Target: pilus assembly protein from Janibacter

Target sequence: MLILLLGTQAAMYYHARSVAIGAAADGARAQSLERAAGGDGASAAYSFITQAGGDDVLRGARVNASHSTTSATVTVSGTSMSLIPGWDPSVTQSATVPLERITQ

Starting nanobody, numbered sequentially along the chain: QVQLQESGGGLVQAGGSLRLSCAASGSTSSITQTDWDRQAPGKQRELVATILSNGFTHYADSVKGRFTISRDNAKNTVYLQMNSLKPEDTAVYYCNAWSQDGYGPLEQYWGQGTQVTVSS

Computed backbone of the complex, before any changes:
């Protein structure tokens, strides 16, 4: 009983973490493209999160994006679902991808 | 530097509407993203809505279909139109903005907050 609760909680945490990793990676790739507009990375990450289950998987998701002269970075944060009252495990993942225009 | 000032909060009955405003001043051209957050007493702050510089919008599931975020670039102001308000929407609403000036660091700026109270 307790082991099944902890196992279910761990599965929810790692699922949320996997969504955050995927969203950050997808967003950073979108922002790294030569013709990417401002906001393309963050919007791609938000769309990924929505398609992956939204708040049912990664609650309260927040995305921000930035860039340097050579790379684009997207950070995704939120919380997993929790079976433990008063505890919402936090998830934060970042991805950095080299800008496409360097490869030209 | 960016300064944010919220307005438009108040007391409203359930089912009513309010429009919050977040006026930005300072280096507003470097703002890449503006968010509305809320915090109810005894609860953690939560994201309500976001608007990106490309016009993309995102909403928390709890407000989707009832709240609309928009931006007036001429006034450097972001709005949150809140319709079909419920007592559960009672909170202090904060706007915040993310800014990156050129290739400088990504910075976040917060407003002071505005109280929204929805009575049953």
């Amino acid at each position: 009983m307790l082991i099944l609760l902890l196992g279910t909680q761990a599965a929810m945490y790692y699922h949320a973490r996997s969504v955050a990793i995927g969203a950050a990676a997808d967003g950073a790739r979108a922002q790294s493209l030569e013709r990417a507009a401002g906001g393309d990375g963050a919007s791609a990450a938000y769309s990924f999160i929505t398609q992956a289950g939204g708040d049912d998987v990664l609650r309260g998701a927040r995305v921000n994006a930035s860039h340097s002269t050579t790379s684009a970075t997207v950070t995704v944060s939120g919380t997993s679902m929790s079976l433990i009252p008063g505890w919402d495990p936090s998830v934060t993942q970042s991805a950095t991808v080299p800008l496409e225009r360097i490869t030209q | 530097q960016v300064q944010l000032q919220e307005s438009g909060g108040g007391l409203v009955q359930a089912g009513g509407s309010l429009r919050l405003s977040c006026a930005a001043s300072g280096s507003t051209s470097s703002i890449t993203q503006t968010d509305w957050d809320r915090q109810a007493p005894g609860k953690q702050r939560e994201l309500v809505a976001t608007i990106l510089s490309n016009g993309f919008t995102h909403y928390a599931d709890s407000v989707k279909g009832r709240f609309t975020i928009s931006r007036d670039n001429a006034k450097n102001t972001v709005y949150l139109q809140m319709n079909s308000l419920k007592p559960e929407d009672t909170a202090v609403y904060y706007c915040n903005a993310w800014s990156q000036d050129g290739y400088g660091p990504l910075e976040q700026y917060w407003g002071q907050g505005t109280q929204v109270t929805v009575s049953s």

All structures and binding outcomes described here were predicted computationally, and none was measured.

## Round 1: Q100W

With Q100W in place, the binder was predicted to bind the target far worse than the starting design. Gln100, in the binder's CDR3, had rested against target Ser66 and hydrogen-bonded to the backbone of His67. The tryptophan variant could not be placed on the target with confidence, so its contacts are unknown. A bulky, rigid ring may have been a poor substitute for a slim amide reaching toward the backbone.

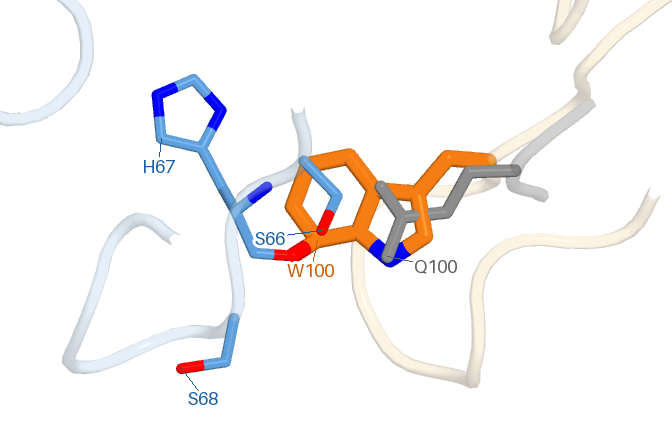
Q100W near target Ser66, His67 and Ser68, with the old side chain in gray, the new one in orange and target residues in blue. The close-ups each come from a single predicted structure, whose polar contacts are dashed; only those that persist from model to model count as bonds in the text.

## Round 2: Y103D

The next change was Y103D, also in CDR3, and predicted binding stayed about the same. Tyr103 had lain against target His67, Ser68 and Thr69. Aspartate still met Ser68 and Thr69 and formed a hydrogen bond with His67. The polar contact may have made up for the lost ring, or this position may contribute little. The working design kept tyrosine.

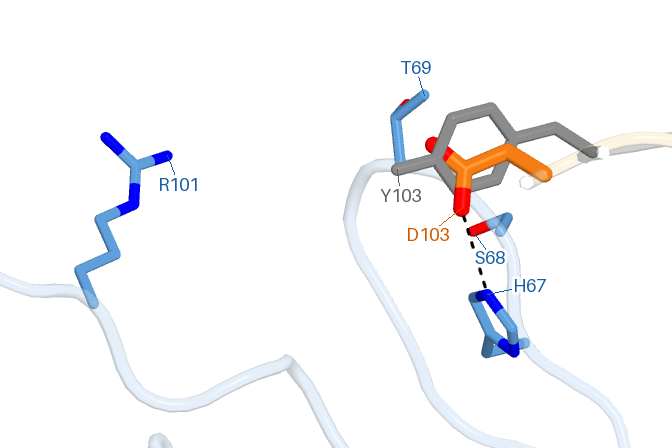
Y103D with target His67, Ser68, Thr69 and Arg101.

## Round 3: L106F

In the modelled complex, the L106F variant bound about as favorably as the working design. Leu106 in CDR3 had touched target Ser66, whereas phenylalanine spread along the strand over Asn64, Ala65 and Ser66. These small or polar residues probably offered a ring little hydrophobic surface to bury. The change was not kept.

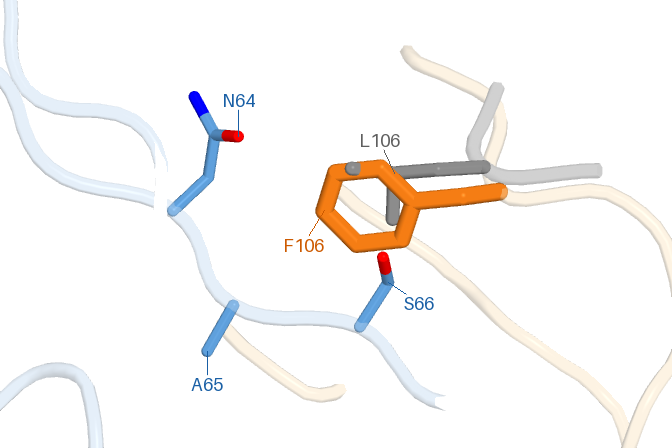
L106F beside target Asn64, Ala65 and Ser66.

## Round 4: L52F

Modeling suggested that the binder lost affinity with L52F. Leu52 in CDR2 had sat against target Gly39, Ala42 and Ser43, where a loop runs into a helix. Phenylalanine kept Gly39 and Ala42 but traded Ser43 for Tyr46. Elsewhere, binder Asn54 lost its hydrogen bond to the Gly39 backbone, and binder Asp61 lost its backbone hydrogen bond with target Asp55. The ring seems to have shifted the fit without adding a polar contact in return.

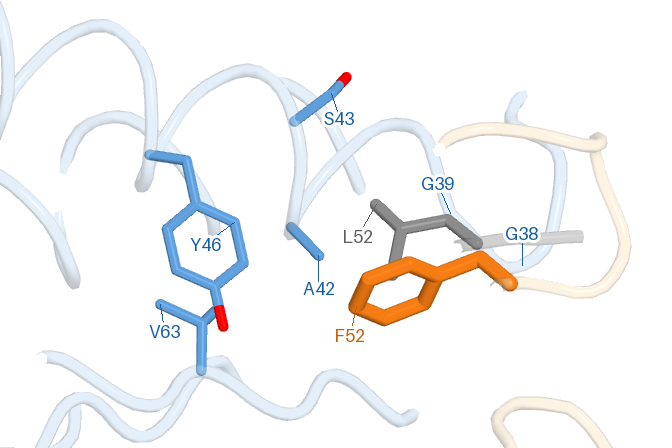
L52F among target Gly38, Gly39, Ala42, Ser43, Tyr46 and Val63.

## Round 5: L52K

The binder with L52K was predicted to underperform the working design by a wide margin. Leucine's contacts with target Gly39, Ala42 and Ser43 gave way to a complex with no reliable arrangement. Burying a charged amine against these uncharged residues would be costly, which may explain the result.

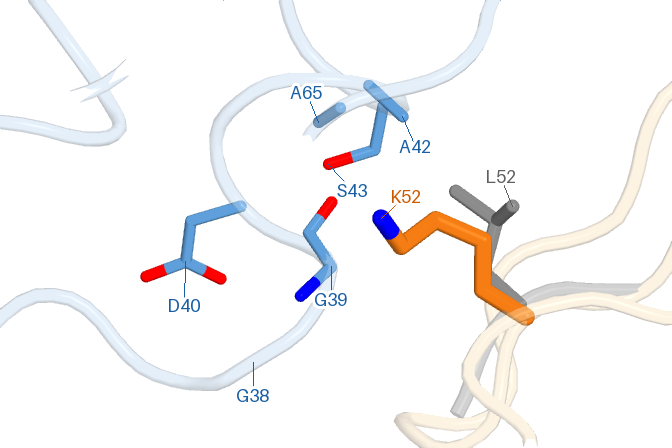
L52K, laid onto the earlier design's pose, with target Gly38, Gly39, Asp40, Ala42, Ser43 and Ala65.

## Round 6: F56L

Once F56L was introduced, the binder became a much weaker one in the predictions. Phe56 in CDR2 had covered Ser43 and Tyr46 on the target helix. Leucine only grazed Ser43 and no longer reached Tyr46, and binder Asn54 lost its hydrogen bond to the Gly39 backbone. Hydrophobicity alone was apparently not enough here, and the reach and flat face of the ring probably mattered.

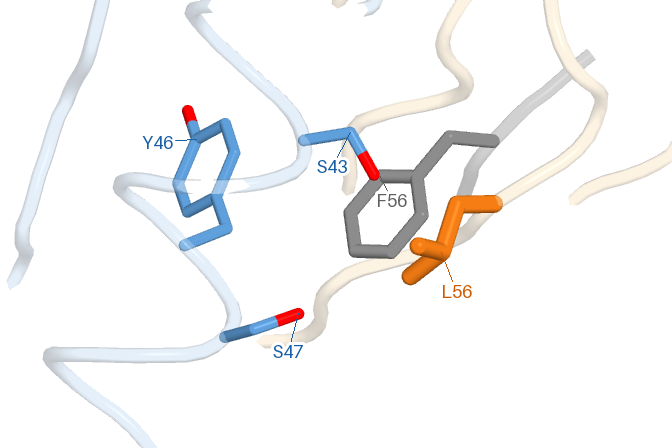
F56L facing target Ser43, Tyr46 and Ser47.

## Round 7: Q100I

With Q100I, the binder was expected to bind far worse than the working design. Isoleucine stayed in contact with target Ser66 and His67, but glutamine's hydrogen bond to the His67 backbone was gone. A hydrocarbon side chain cannot satisfy a backbone polar group, so the large decline suggested that this bond mattered more than simply filling the space.

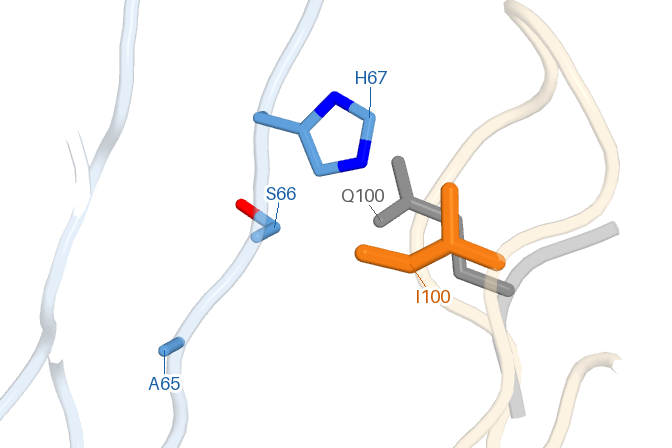
Q100I against target Ala65, Ser66 and His67.

## Round 8: F56Y

Changing the binder by F56Y made essentially no difference to computed binding. Tyrosine lay against target Ser43 and Tyr46 just as phenylalanine had, and its hydroxyl gained no hydrogen bond. The shared six-membered ring appeared to do the work, and Phe56 stayed.

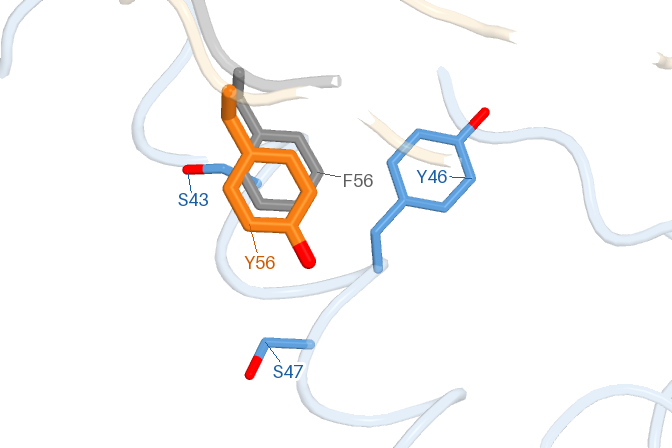
F56Y with target Ser43, Tyr46 and Ser47.

## Round 9: L52N

In the modelled complex, the L52N variant bound far less favorably than the working design. Its position on the target was too uncertain to say what replaced leucine's contacts with Gly39, Ala42 and Ser43. Asparagine is close to leucine in size but polar, so together with lysine it suggested that this spot needed a substantial nonpolar surface.

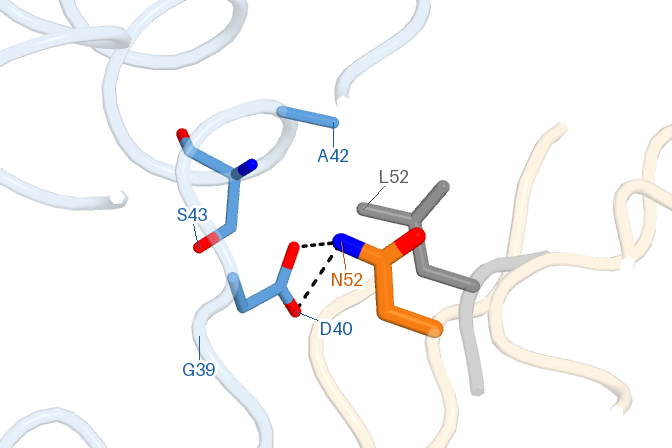
L52N near target Gly39, Asp40, Ala42 and Ser43.

## Round 10: S53T

Modeling suggested that the binder retained about the same affinity with S53T. Ser53 in CDR2 had only brushed target Gly38 and Gly39, while threonine made a hydrogen bond to the Gly38 backbone. A bond to a loop that water can probably reach may bring little net gain, because it replaces a bond to solvent. Serine was retained.

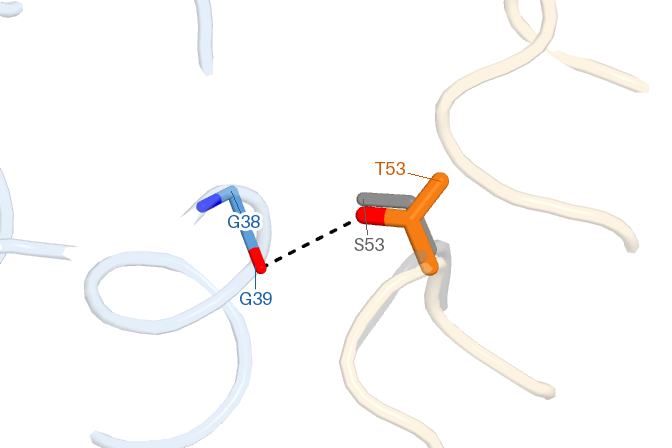
S53T beside target Gly38 and Gly39.

## Round 11: F56W

The binder with F56W fell short of the working design in predicted binding. Tryptophan met target Ser43 and Tyr46, as phenylalanine had, so the contacts did not explain the decline. The larger double ring may have fitted less comfortably against the helix, although it cost less than leucine had.

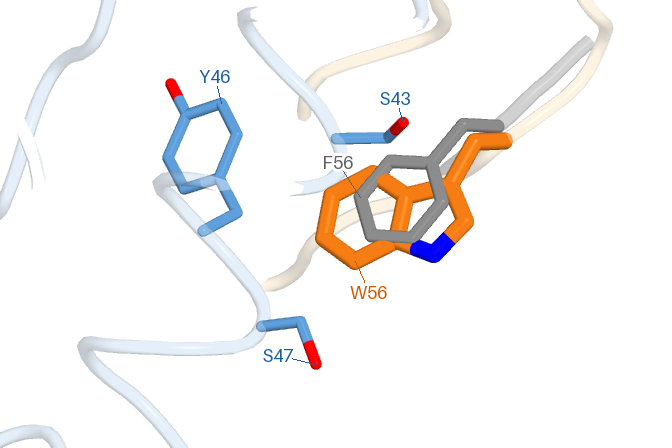
F56W facing target Ser43, Tyr46 and Ser47.

## Round 12: L52Y

Once L52Y was introduced, the binder was predicted to bind more tightly, and this variant became the working design. Where leucine had met target Gly39, Ala42 and Ser43, tyrosine lay against Gly39, Ala42 and Tyr46 and hydrogen-bonded to the backbone of Val63. Phenylalanine had touched the same residues without that bond and fared worse than leucine. The hydroxyl was therefore the likely source of the gain, tying the ring to the target strand.

The surroundings shifted too. Binder Asn54 moved its hydrogen bond from the backbone of Gly39 to that of Gly38, and Phe56 gained contact with Ala42. The design improved even though binder Thr50 left target Tyr46, binder Asp61 lost its backbone bond with target Asp55, and binder Arg45 came near the like-charged target Arg62.

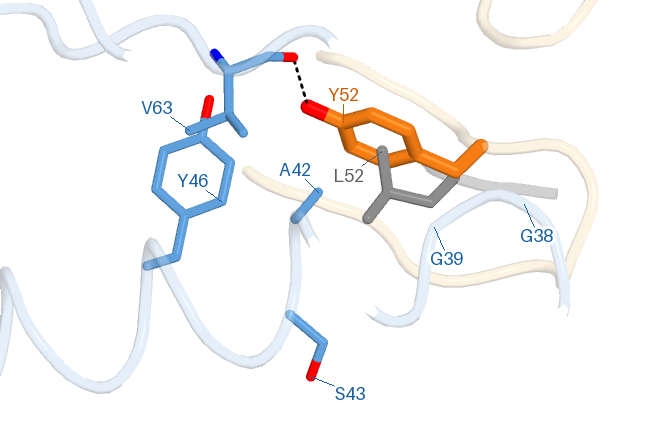
L52Y among target Gly38, Gly39, Ala42, Ser43, Tyr46 and Val63.

## Round 13: D35E

With D35E added to L52Y, the binder was predicted to bind better still, and the working design carried both changes forward. Asp35 in CDR1 had formed a salt bridge with target Arg62 in the starting design, but after L52Y it was only just in contact. Glutamate restored the bridge. It has the same charge with one more methylene, which probably supplied the reach that the adjusted fit required.

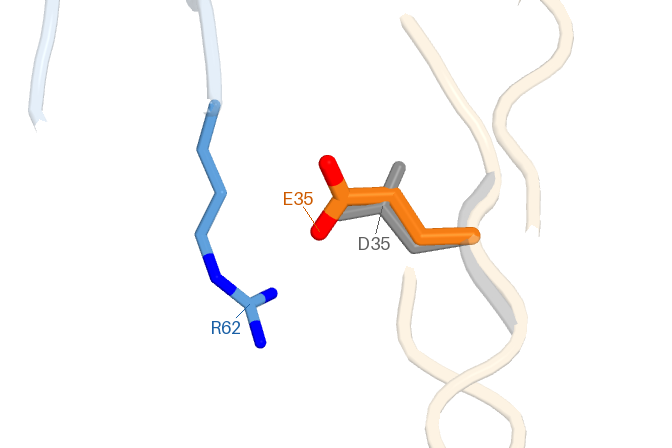
D35E with target Arg62.

## Round 14: S53Y

The change S53Y left computed binding about level with the working design. By this stage, binder Ser53 was hydrogen-bonded to the backbone of target Gly38. Tyrosine gave up that bond and leaned against Gly38 instead. As with threonine, gaining or losing the bond mattered little, which suggested a permissive position. Ser53 remained.

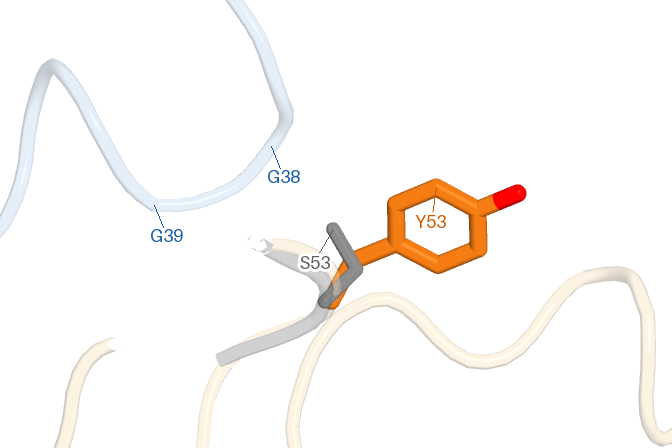
S53Y beside target Gly38 and Gly39.

## Round 15: N54L

In the modelled complex, the N54L variant bound far less favorably than the working design. Asn54 in CDR2 had nestled against target Ala37, Gly38 and Gly39. Its side chain hydrogen-bonded to Asp40 and the Gly38 backbone, and its own backbone also bonded to Gly38. Leucine kept only contact with Ala37 and Gly38, and a new hydrogen bond from binder Gln33 to target Asn64 did not compensate. A glycine-rich loop exposes its backbone polar groups, which likely suited an amide much better than a hydrocarbon of similar size.

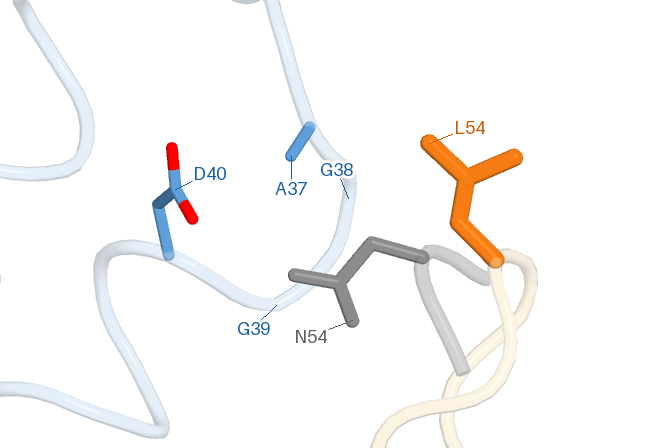
N54L with target Ala37, Gly38, Gly39 and Asp40.

## Round 16: Q100R

Modeling suggested that the binder lost much of its affinity with Q100R. No dependable complex emerged to show what replaced glutamine's contact with target Ser66 and its bond to the His67 backbone. Arginine can donate hydrogen bonds, but it is longer and charged. Taken with tryptophan and isoleucine, this implied a need for a polar group of glutamine's particular size and geometry.

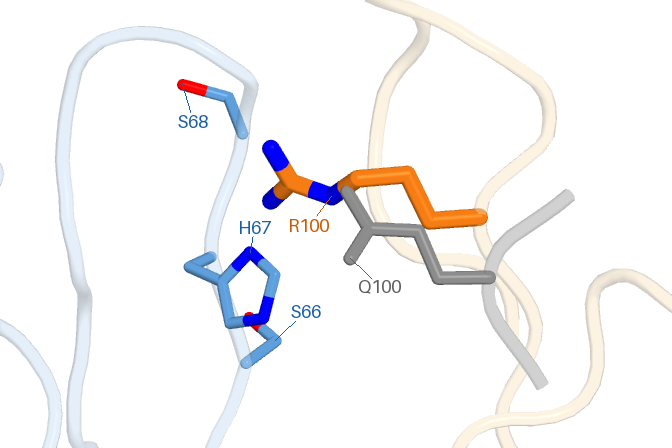
Q100R near target Ser66, His67 and Ser68.

## The resulting design

The best design overall carried D35E/L52Y. It was predicted to bind better than the starting nanobody, with a confidently modelled interface.

Final sequence: QVQLQESGGGLVQAGGSLRLSCAASGSTSSITQTEWDRQAPGKQRELVATIYSNGFTHYADSVKGRFTISRDNAKNTVYLQMNSLKPEDTAVYYCNAWSQDGYGPLEQYWGQGTQVTVSS

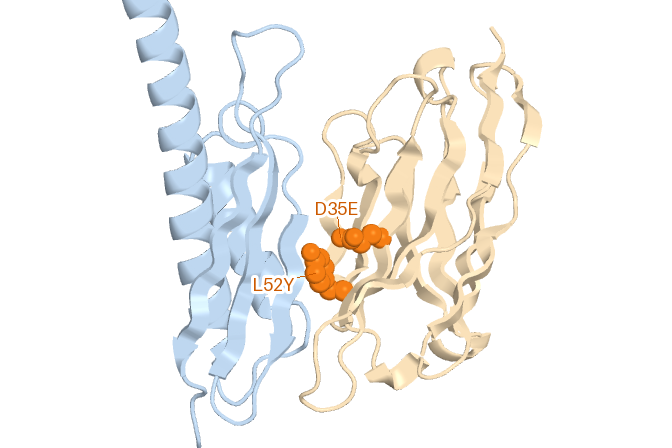
The whole final complex, with the target in pale blue, the binder in pale orange and the side chains changed from the start as orange spheres.

## What this target wants from a binder

The predictions favored a binder that combined aromatic rings against the target helix with well-placed hydrogen bonds to the neighboring backbone. At binder position 52 they favored tyrosine, whose ring covered target Gly39, Ala42 and Tyr46 while it bonded to the Val63 backbone. Position 56 did best with phenylalanine or tyrosine against Ser43 and Tyr46. Neutral amides were favored at Asn54, facing the glycine-rich loop and Asp40, and at Gln100, facing the His67 backbone.

Target Arg62 was best met by an acid long enough to reach it, which meant glutamate at position 35 once Tyr52 was present. Binder Asp37 also formed a salt bridge with Arg62, and Gln33, Leu47, His58 and Trp98 made further contacts, but none of these was varied, so their importance is untested.

Positions 53, 103 and 106 tolerated the changes tried, and new contacts there brought no predicted gain. The predictions argued against lysine, asparagine or phenylalanine at 52, leucine or tryptophan at 56, leucine at 54, and tryptophan, isoleucine or arginine at 100.